Q: A tryptophan sits in a strand at this site on the DUF7489 domain-containing protein from Actinomycetes. How does the starting antibody Fv meet it?

Target: MVKSRKVQEEDAWDGVVADKTRRSTDGSGLYHYVEVRLSGGGTGRFRVDKALWETLSVGDRLVKEAGAAAPARA

Starting Fv: VH: EVQLVQSGAEVKKPGSSVKVSCKASGGKFSKYRISWVRQAPGQGLEWMGGILLAFGIENYAQKFQGRVTITADESTSTAYMELSSLRSEDTAVYYCARSYGLTVHLESWGQGTLVTVSS VL: NFMLTQPHSVSESPGKTVTISCTRSSGDIRSGFVYWYQQRPGSAPTTVIYRNTNRPSGVPDRFSGSIDSSSNSASLTISGLKTEDEADYYCQSYDTTDPPMVFGGGTKLTVL

A model of the two together, with the target as the first chain:
Amino acid sequence: MVKSRKVQEEDAWDGVVADKTRRSTDGSGLYHYVEVRLSGGGTGRFRVDKALWETLSVGDRLVKEAGAAAPARA
Amino acid sequence: EVQLVQSGAEVKKPGSSVKVSCKASGGKFSKYRISWVRQAPGQGLEWMGGILLAFGIENYAQKFQGRVTITADESTSTAYMELSSLRSEDTAVYYCARSYGLTVHLESWGQGTLVTVSS
Amino acid sequence: NFMLTQPHSVSESPGKTVTISCTRSSGDIRSGFVYWYQQRPGSAPTTVIYRNTNRPSGVPDRFSGSIDSSSNSASLTISGLKTEDEADYYCQSYDTTDPPMVFGGGTKLTVL
Repeated sequence: MVKSRKVQEEDAWDGVVADKTRRSTDGSGLYHYVEVRLSGGGTGRFRVDKALWETLSVGDRLVKEAGAAAPARA
Repeated sequence: EVQLVQSGAEVKKPGSSVKVSCKASGGKFSKYRISWVRQAPGQGLEWMGGILLAFGIENYAQKFQGRVTITADESTSTAYMELSSLRSEDTAVYYCARSYGLTVHLESWGQGTLVTVSS
Repeated sequence: NFMLTQPHSVSESPGKTVTISCTRSSGDIRSGFVYWYQQRPGSAPTTVIYRNTNRPSGVPDRFSGSIDSSSNSASLTISGLKTEDEADYYCQSYDTTDPPMVFGGGTKLTVL
């Protein structure tokens, strides 16, 4: 299953970055996405901030803790 | 605060089936994965499979593929594990366990259900 | 698919330190987080370490977890052993490319 959405504070997951993509908005900006192979199976697609996105590589482990505003590289 | 309460012990004959229930309380049931783990007498823990209702994802260990069915009823916050074609080697305590969100950490465990298979 | 290998048993005296290893047979130990569970006789398991090194609330800081890439293993270290630590200990991990989780064979810790 793949969902493209901004990460919510209450979400909890972890996995391995499988892909990184960027898509233009209707304005002048870019949305930054990561595709994550989740520890429990399946794949999620999450919108993340540019700053985090630029630090990530395919193969990095990424953790979203419940209550955190954003995921973090492990 | 999170509790998983399992159905009672069962004695079964070889060749029959068993269905163990696991009722969850606390938190939103659809936000959790329920896993089933068994433990034969004097033996280690063995993952059988699990279900994540929010995404309709079921996973089974290869050893049990074809004999185990894991289901859930969100309206009653209850998960079920059914194991068919029982053999004496299936005598074990069967645990359900709960992971928050999409993680695999087995954070909460049921009390276990002893299933004895004997002729 | 991979296996996690633990020593069958370990023993040590109260106040001493024990380390329980968990070696992955194929693939990199770093491909998935490692979890450690304690199981006392007649009870369901409880978590002592999650995601390699973290302790849940209520678990004493004498429990610690570590990863050693060179031996492809994880370890649970228990210092200041107490008789109440006598239990079975299981490691658990996963690989995102296969059905999700594998347990080690378990280690019986005896505190003499």

A: CDR-H3 lies against that residue, Trp13, and its neighbor Ala12, while VL covers Asp14, Arg61, Val63 and Glu65. Antibody residues carry VH or VL and are numbered sequentially along each chain; unmarked residues are the target's. Every structure and effect on binding here comes from computation, not measurement.

Q: What does VH Arg33Asn + VL Tyr94Arg do?

A: Predicted binding is reduced. In the parent, the best design so far, VH Arg33 hydrogen-bonds to the Gly40 backbone and VL Tyr94 to Asp14. Losing either bond could matter, but the mutant cannot be placed reliably.

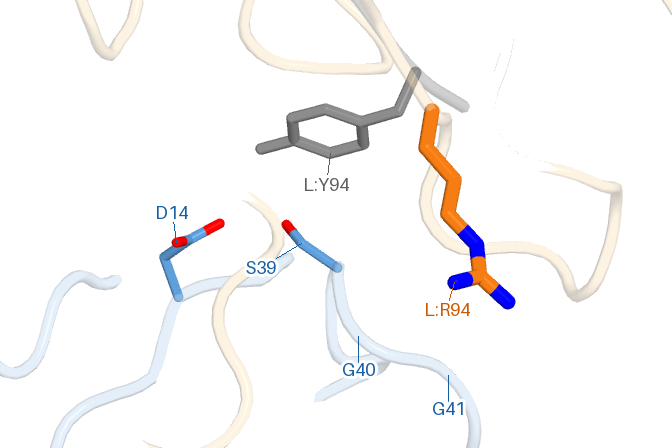
VL Tyr94Arg, with the old side chain gray, the new one orange, and target Asp14 and Ser39 blue. Dashes in these pictures mark polar contacts in a single prediction; only those that persist from model to model count as bonds in the text.

Q: And VH Arg33Thr + VH Leu102Met?

A: It comes out behind in the prediction. VH Met102 keeps leucine's backbone bond to Ala12 and contact with Trp13, adding Leu38. VH Thr33 loses arginine's hold on Gly40, a plausible cost even though VH Asn59 now bonds there.

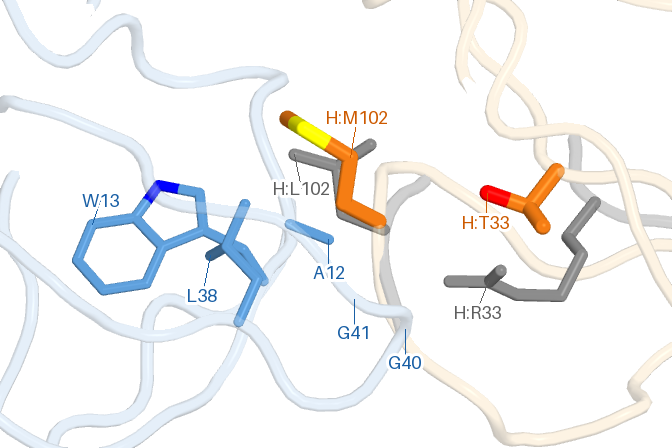
VH Leu102Met and VH Arg33Thr with target Ala12, Trp13, Leu38 and Gly40.

Q: What about VL Phe33His + VL Tyr94Arg + VL Thr96Leu?

A: This is expected to be a much weaker binder. The original residues rest on Asp14, Arg37, Ser39, Arg61 and Val63, so much of the VL footprint changes at once. With no dependable structure, the effects cannot be separated.

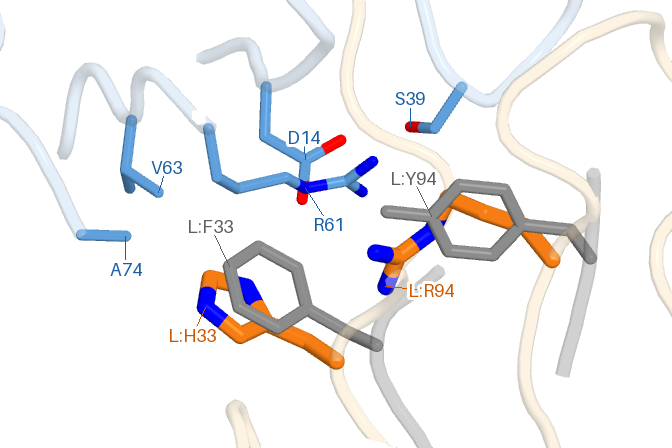
VL Tyr94Arg and VL Phe33His with target Asp14, Ser39, Arg61 and Val63.

Q: How does VH Thr103Arg + VL Thr96Gln fare?

A: The modelled interaction gets far weaker. VH Thr103 fits against Ala12 and Trp13, and VL Thr96 against Arg37. Longer side chains may not fit there, though their placement is uncertain.

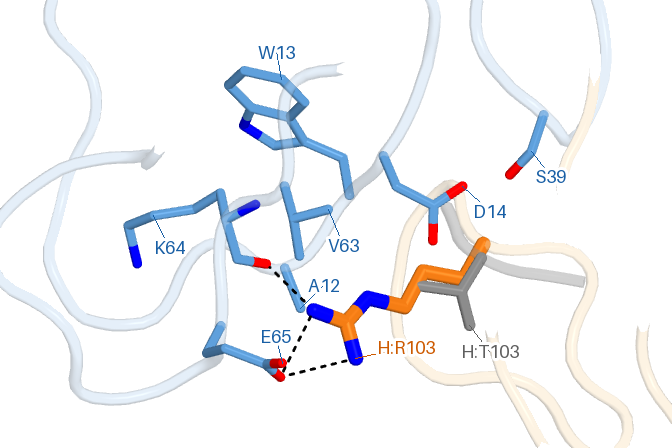
VH Thr103Arg with target Ala12, Trp13 and Asp14.

Q: What happens with VL Phe33Trp?

A: It is predicted to destabilize the complex. The phenylalanine lies across Asp14, Arg61 and Val63. Tryptophan is also aromatic but perhaps too bulky; no trustworthy pose shows where it goes.

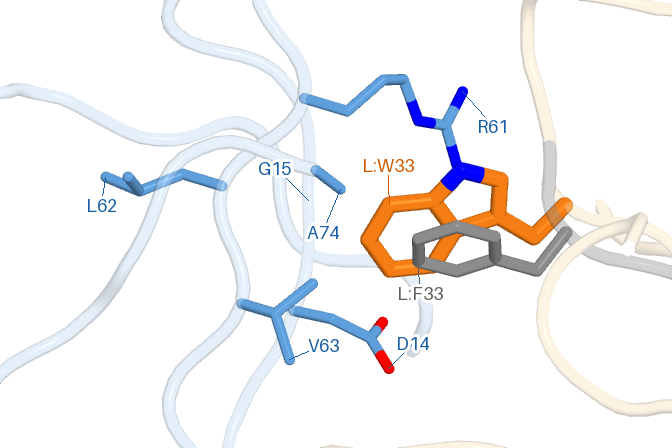
VL Phe33Trp with target Asp14, Arg61 and Val63.

Q: And VH Thr103Pro + VL Phe33Thr?

A: Predicted binding is greatly reduced. The new contacts are unresolved, but proline could distort the loop beside Ala12 and Trp13, while threonine offers Val63 much less surface than a ring does.

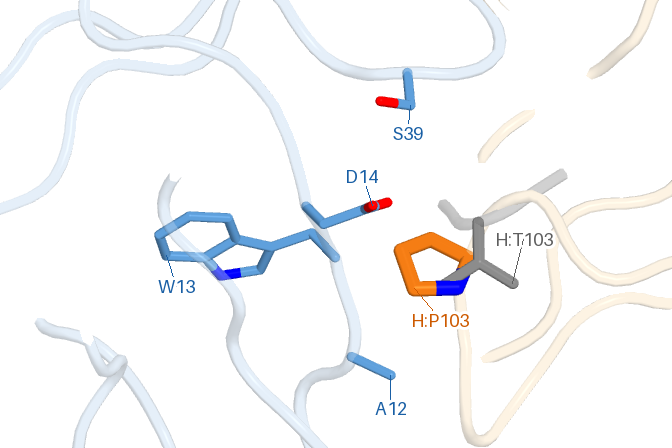
VH Thr103Pro with target Ala12, Trp13 and Ser39.

Q: What does VH Gly101Ser do?

A: The modelled interaction gets weaker. The glycine only grazes Ala12 and the mutant's placement is unclear, so contacts don't explain this. The loop may need glycine's backbone freedom.

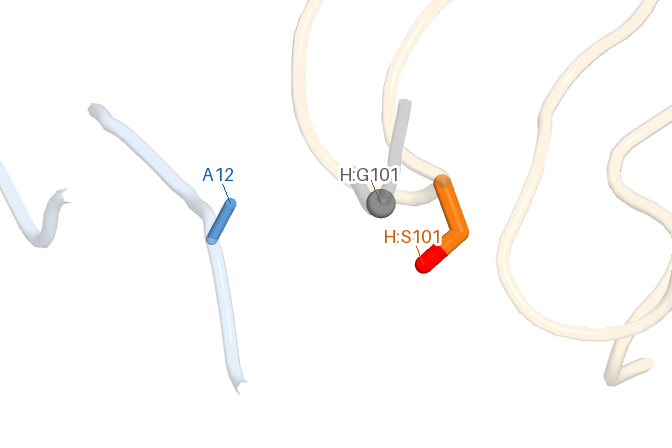
VH Gly101Ser with target Ala12.

Q: How about VH Tyr100Phe + VH Gly101Leu + VL Gly32Glu?

A: That mutant falls behind in the prediction. VH Tyr100 hydrogen-bonds to the Glu10 backbone, and the glycines skim Ala12 and Arg61. Removing the hydroxyl or crowding the loops might be responsible, but there is no reliable structure to tell.

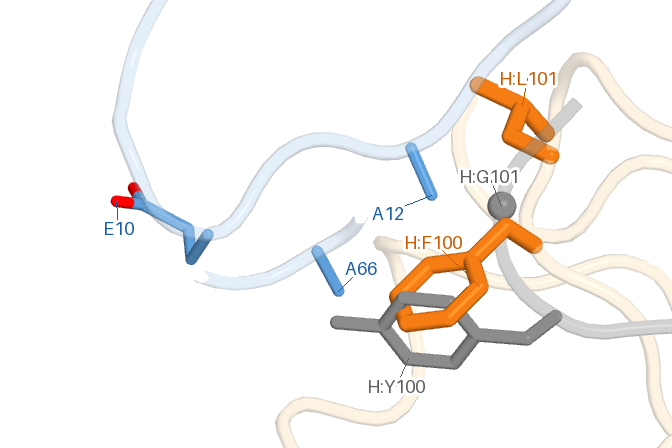
VH Tyr100Phe and VH Gly101Leu with target Glu10, Ala12 and Ala66.

Q: And VH Lys31Asn + VH Ala54Ile + VL Ser31Asn?

A: Predicted binding is improved, and this becomes the parent. VH Ile54 rests against Arg5, where alanine had no lasting contact, while the new VH and VL asparagines just brush Arg5 and Arg61, respectively. The Fv shifts: VH Phe55 also reaches Arg5, and VH Arg33 gains bonds to the Ser39 and Gly41 backbones. These gains may outweigh losses such as the Glu10 bond, though no single mutation can be credited.

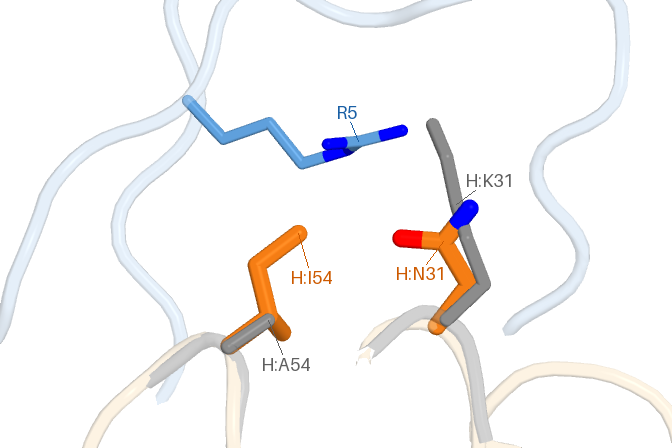
VH Lys31Asn and VH Ala54Ile with target Arg5, the old binder overlaid on the new pose.

Q: What about VL Pro100Ile?

A: It comes out ahead in the prediction and is carried forward. Neither residue holds the target steadily here, so the effect is probably indirect, through the shape of CDR-L3. As the pose moves, VH Phe55 meets Leu38, VH Ile57 meets Gly41 and VH Tyr100 bonds to Glu65, while CDR-H2 lets go of Arg5.

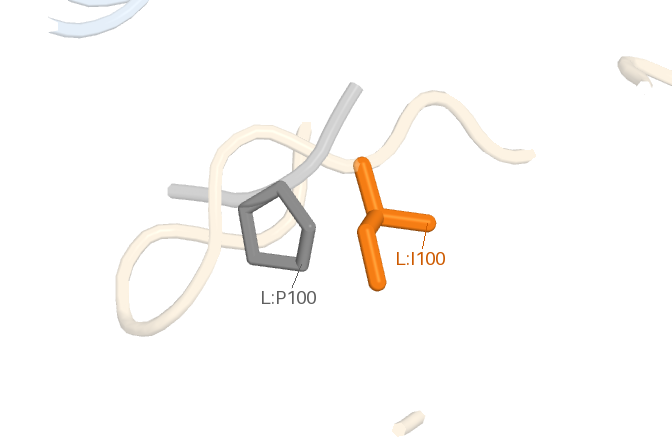
VL Pro100Ile, with no target residue near enough to draw.

Q: How does VH Leu52Ile + VH Leu102Phe fare?

A: It is predicted to destabilize the complex severely. VH Ile52 makes only glancing contact with Gly40 and Gly41. VH Phe102 keeps Ala12 and Trp13, trades Val7 for Leu38 and adds a backbone bond to Gly40. However, VH Tyr100 loses its bonds to Glu65 and Ala66, and VH Ile57 leaves Gly41, which may cost more.

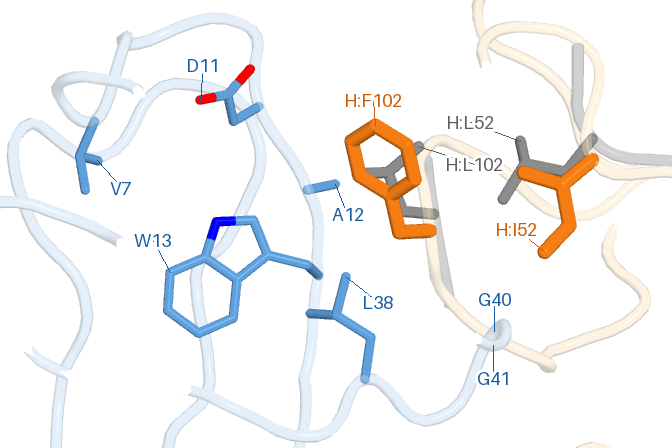
VH Leu102Phe and VH Leu52Ile with target Ala12, Trp13, Leu38 and Gly40.

Q: And VL Phe33Glu + VL Tyr35Asn?

A: A weaker binder is expected. The ring covering Asp14, Arg61 and Val63 gives way to a negative charge near Asp14, which probably repels it. VL Asn35 also loses tyrosine's faint touch on Asp14, and the pose shifts.

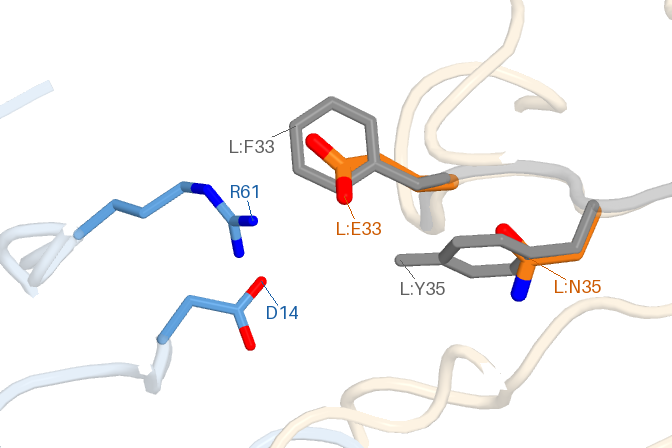
VL Phe33Glu and VL Tyr35Asn with target Asp14 and Arg61, the old binder overlaid on the new pose.

Q: What happens with VH Phe55Tyr + VH Leu102Phe + VL Tyr94Ser?

A: Predicted binding is reduced. VH Phe102 lies against Val2, Trp13 and Leu38, but VH Tyr55 gives up the packing on Val7 and Leu38, and VL Ser94 hardly reaches Ser39. VH Tyr100 again loses its hydrogen bonds. Any of these losses could contribute.

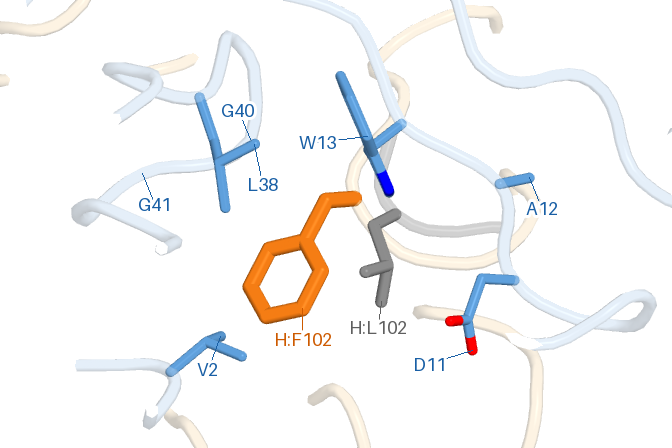
VH Leu102Phe with target Val2, Trp13, Leu38 and Gly40.

Q: What does VH Leu102Phe do alone?

A: It comes out far behind in the prediction. The phenylalanine retains Val7, Ala12 and Trp13 and adds Asp11 and Gly40. But the Fv moves, separating VH Phe55 from Leu38 and VH Ile57 from Gly41 and breaking the VH Tyr100 bond to Glu65. In this parent, the larger ring seems to fit at its neighbors' expense.

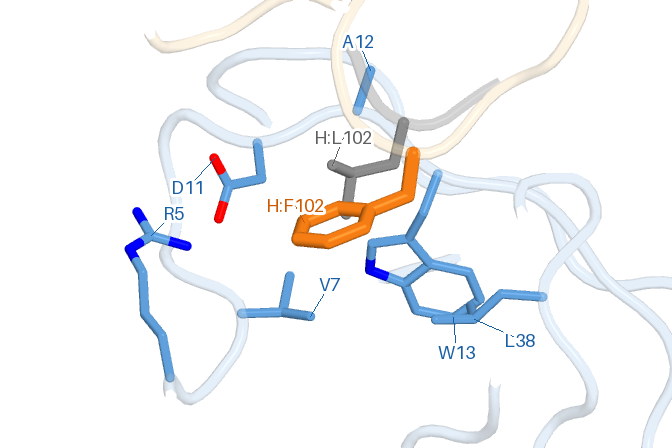
VH Leu102Phe with target Val7, Asp11, Ala12 and Trp13.

Q: And VH Tyr100Lys + VH Leu102Phe?

A: The modelled interaction gets stronger, making this the parent. VH Lys100 only skims Ala12 and Ala66, giving up tyrosine's hydrogen bonds. In a shifted pose, VH Phe102 nestles among Arg5, Asp11, Trp13 and Phe46, still bonded to Ala12, and VH Ile54 and VH Phe55 return to Arg5. The lysine is the only difference from the previous mutant, so it turns the result around, perhaps by freeing the loop to seat the new ring. Its effect without that ring is unknown.

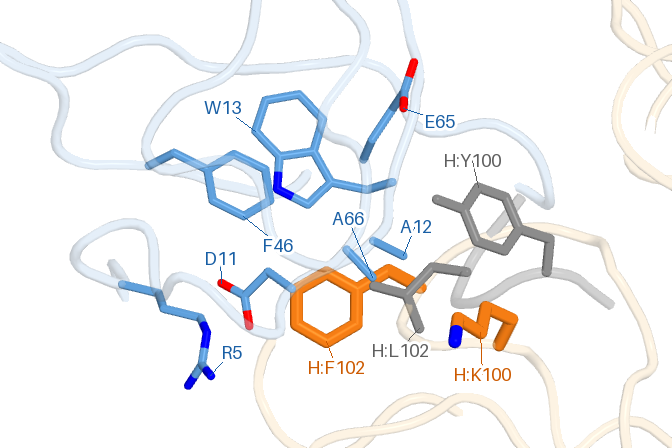
VH Leu102Phe and VH Tyr100Lys with target Arg5, Trp13, Phe46 and Ala66.

Q: How about VH Asn31Glu + VH Asn59Leu + VH Thr103Tyr?

A: Predicted binding drops sharply. In the parent, VH Asn31 brushes Arg5, VH Asn59 lies on Gly41, and VH Thr103 sits against Ala12 and Trp13. Tyrosine may overfill that last spot, but the mutant's geometry is too uncertain to assign blame.

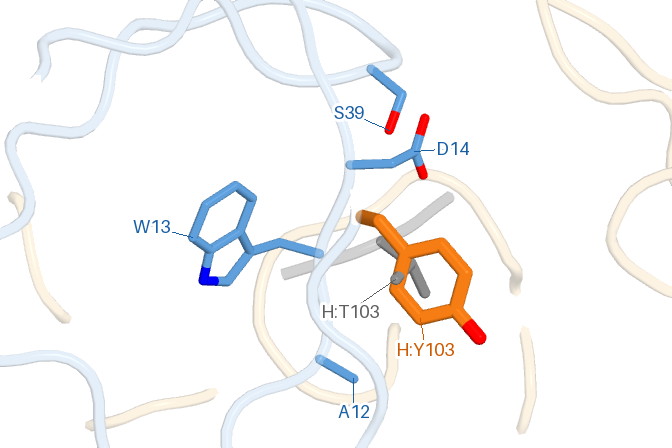
VH Thr103Tyr with target Ala12, Trp13 and Asp14.

Q: What about VH Ile54Leu + VH Asn59Pro + VL Phe33Gly?

A: It is expected to be a far weaker binder. The replaced residues touch Arg5, Gly41, Asp14 and Val63. No convincing pose emerges, though glycine removes the VL ring entirely and proline may strain CDR-H2.

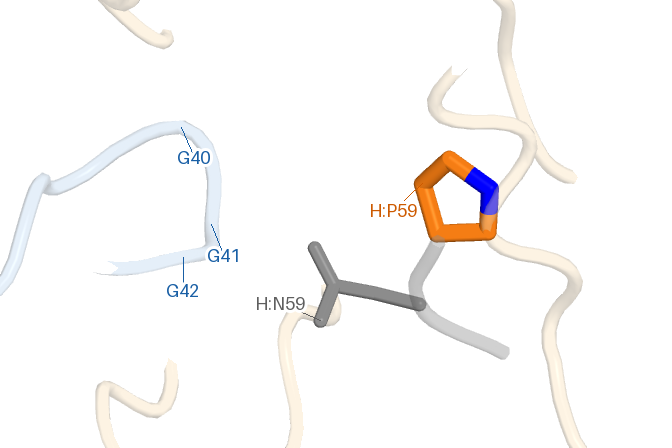
VH Asn59Pro with target Gly40, Gly41 and Gly42.

Q: Which design is best overall?

A: The one combining VH Lys31Asn + VH Ala54Ile + VH Tyr100Lys + VH Leu102Phe + VL Ser31Asn + VL Pro100Ile. It comes out far ahead of the start in the prediction, with a confidently modelled interface.

Its sequence: VH: EVQLVQSGAEVKKPGSSVKVSCKASGGKFSNYRISWVRQAPGQGLEWMGGILLIFGIENYAQKFQGRVTITADESTSTAYMELSSLRSEDTAVYYCARSKGFTVHLESWGQGTLVTVSS VL: NFMLTQPHSVSESPGKTVTISCTRSSGDIRNGFVYWYQQRPGSAPTTVIYRNTNRPSGVPDRFSGSIDSSSNSASLTISGLKTEDEADYYCQSYDTTDPIMVFGGGTKLTVL

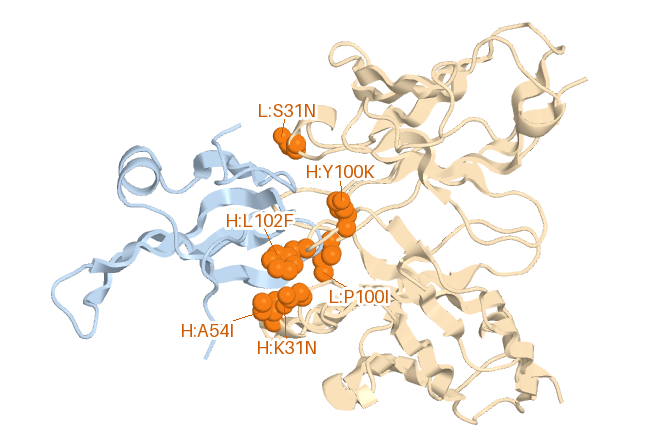
The whole final complex, target pale blue and binder pale orange, with side chains that differ from the start as orange spheres.

Q: So what does this target want from a binder?

A: The predictions favor a hydrophobic side chain at VH 102 against Trp13, with its backbone bonded to Ala12. Phenylalanine is favored there alongside VH Lys100, but falls behind in every mutant retaining VH Tyr100. Its neighbors VH Gly101 and VH Thr103 appear best left small.

Around that center, they favor hydrophobic VH Ile54 and VH Phe55 along Arg5, with the ring also covering Leu38 and Phe46. The glycine-rich turn from Ser39 to Gly42 offers mostly backbone, which suits hydrogen bonds from VH Arg33 and close packing from VH Ile57, VH Asn59 and VH Val104. On the other side, VL Phe33 covers Asp14 and Val63, VL Tyr94 bonds to Asp14 and Arg61, and VL Arg51 forms a salt bridge with Glu65.

The predictions argue against negative charge beside Asp14, bulk or proline at VH 103, and replacing VH Arg33, VL Phe33 or VL Tyr94, although most of that evidence comes from mutants carrying several changes at once.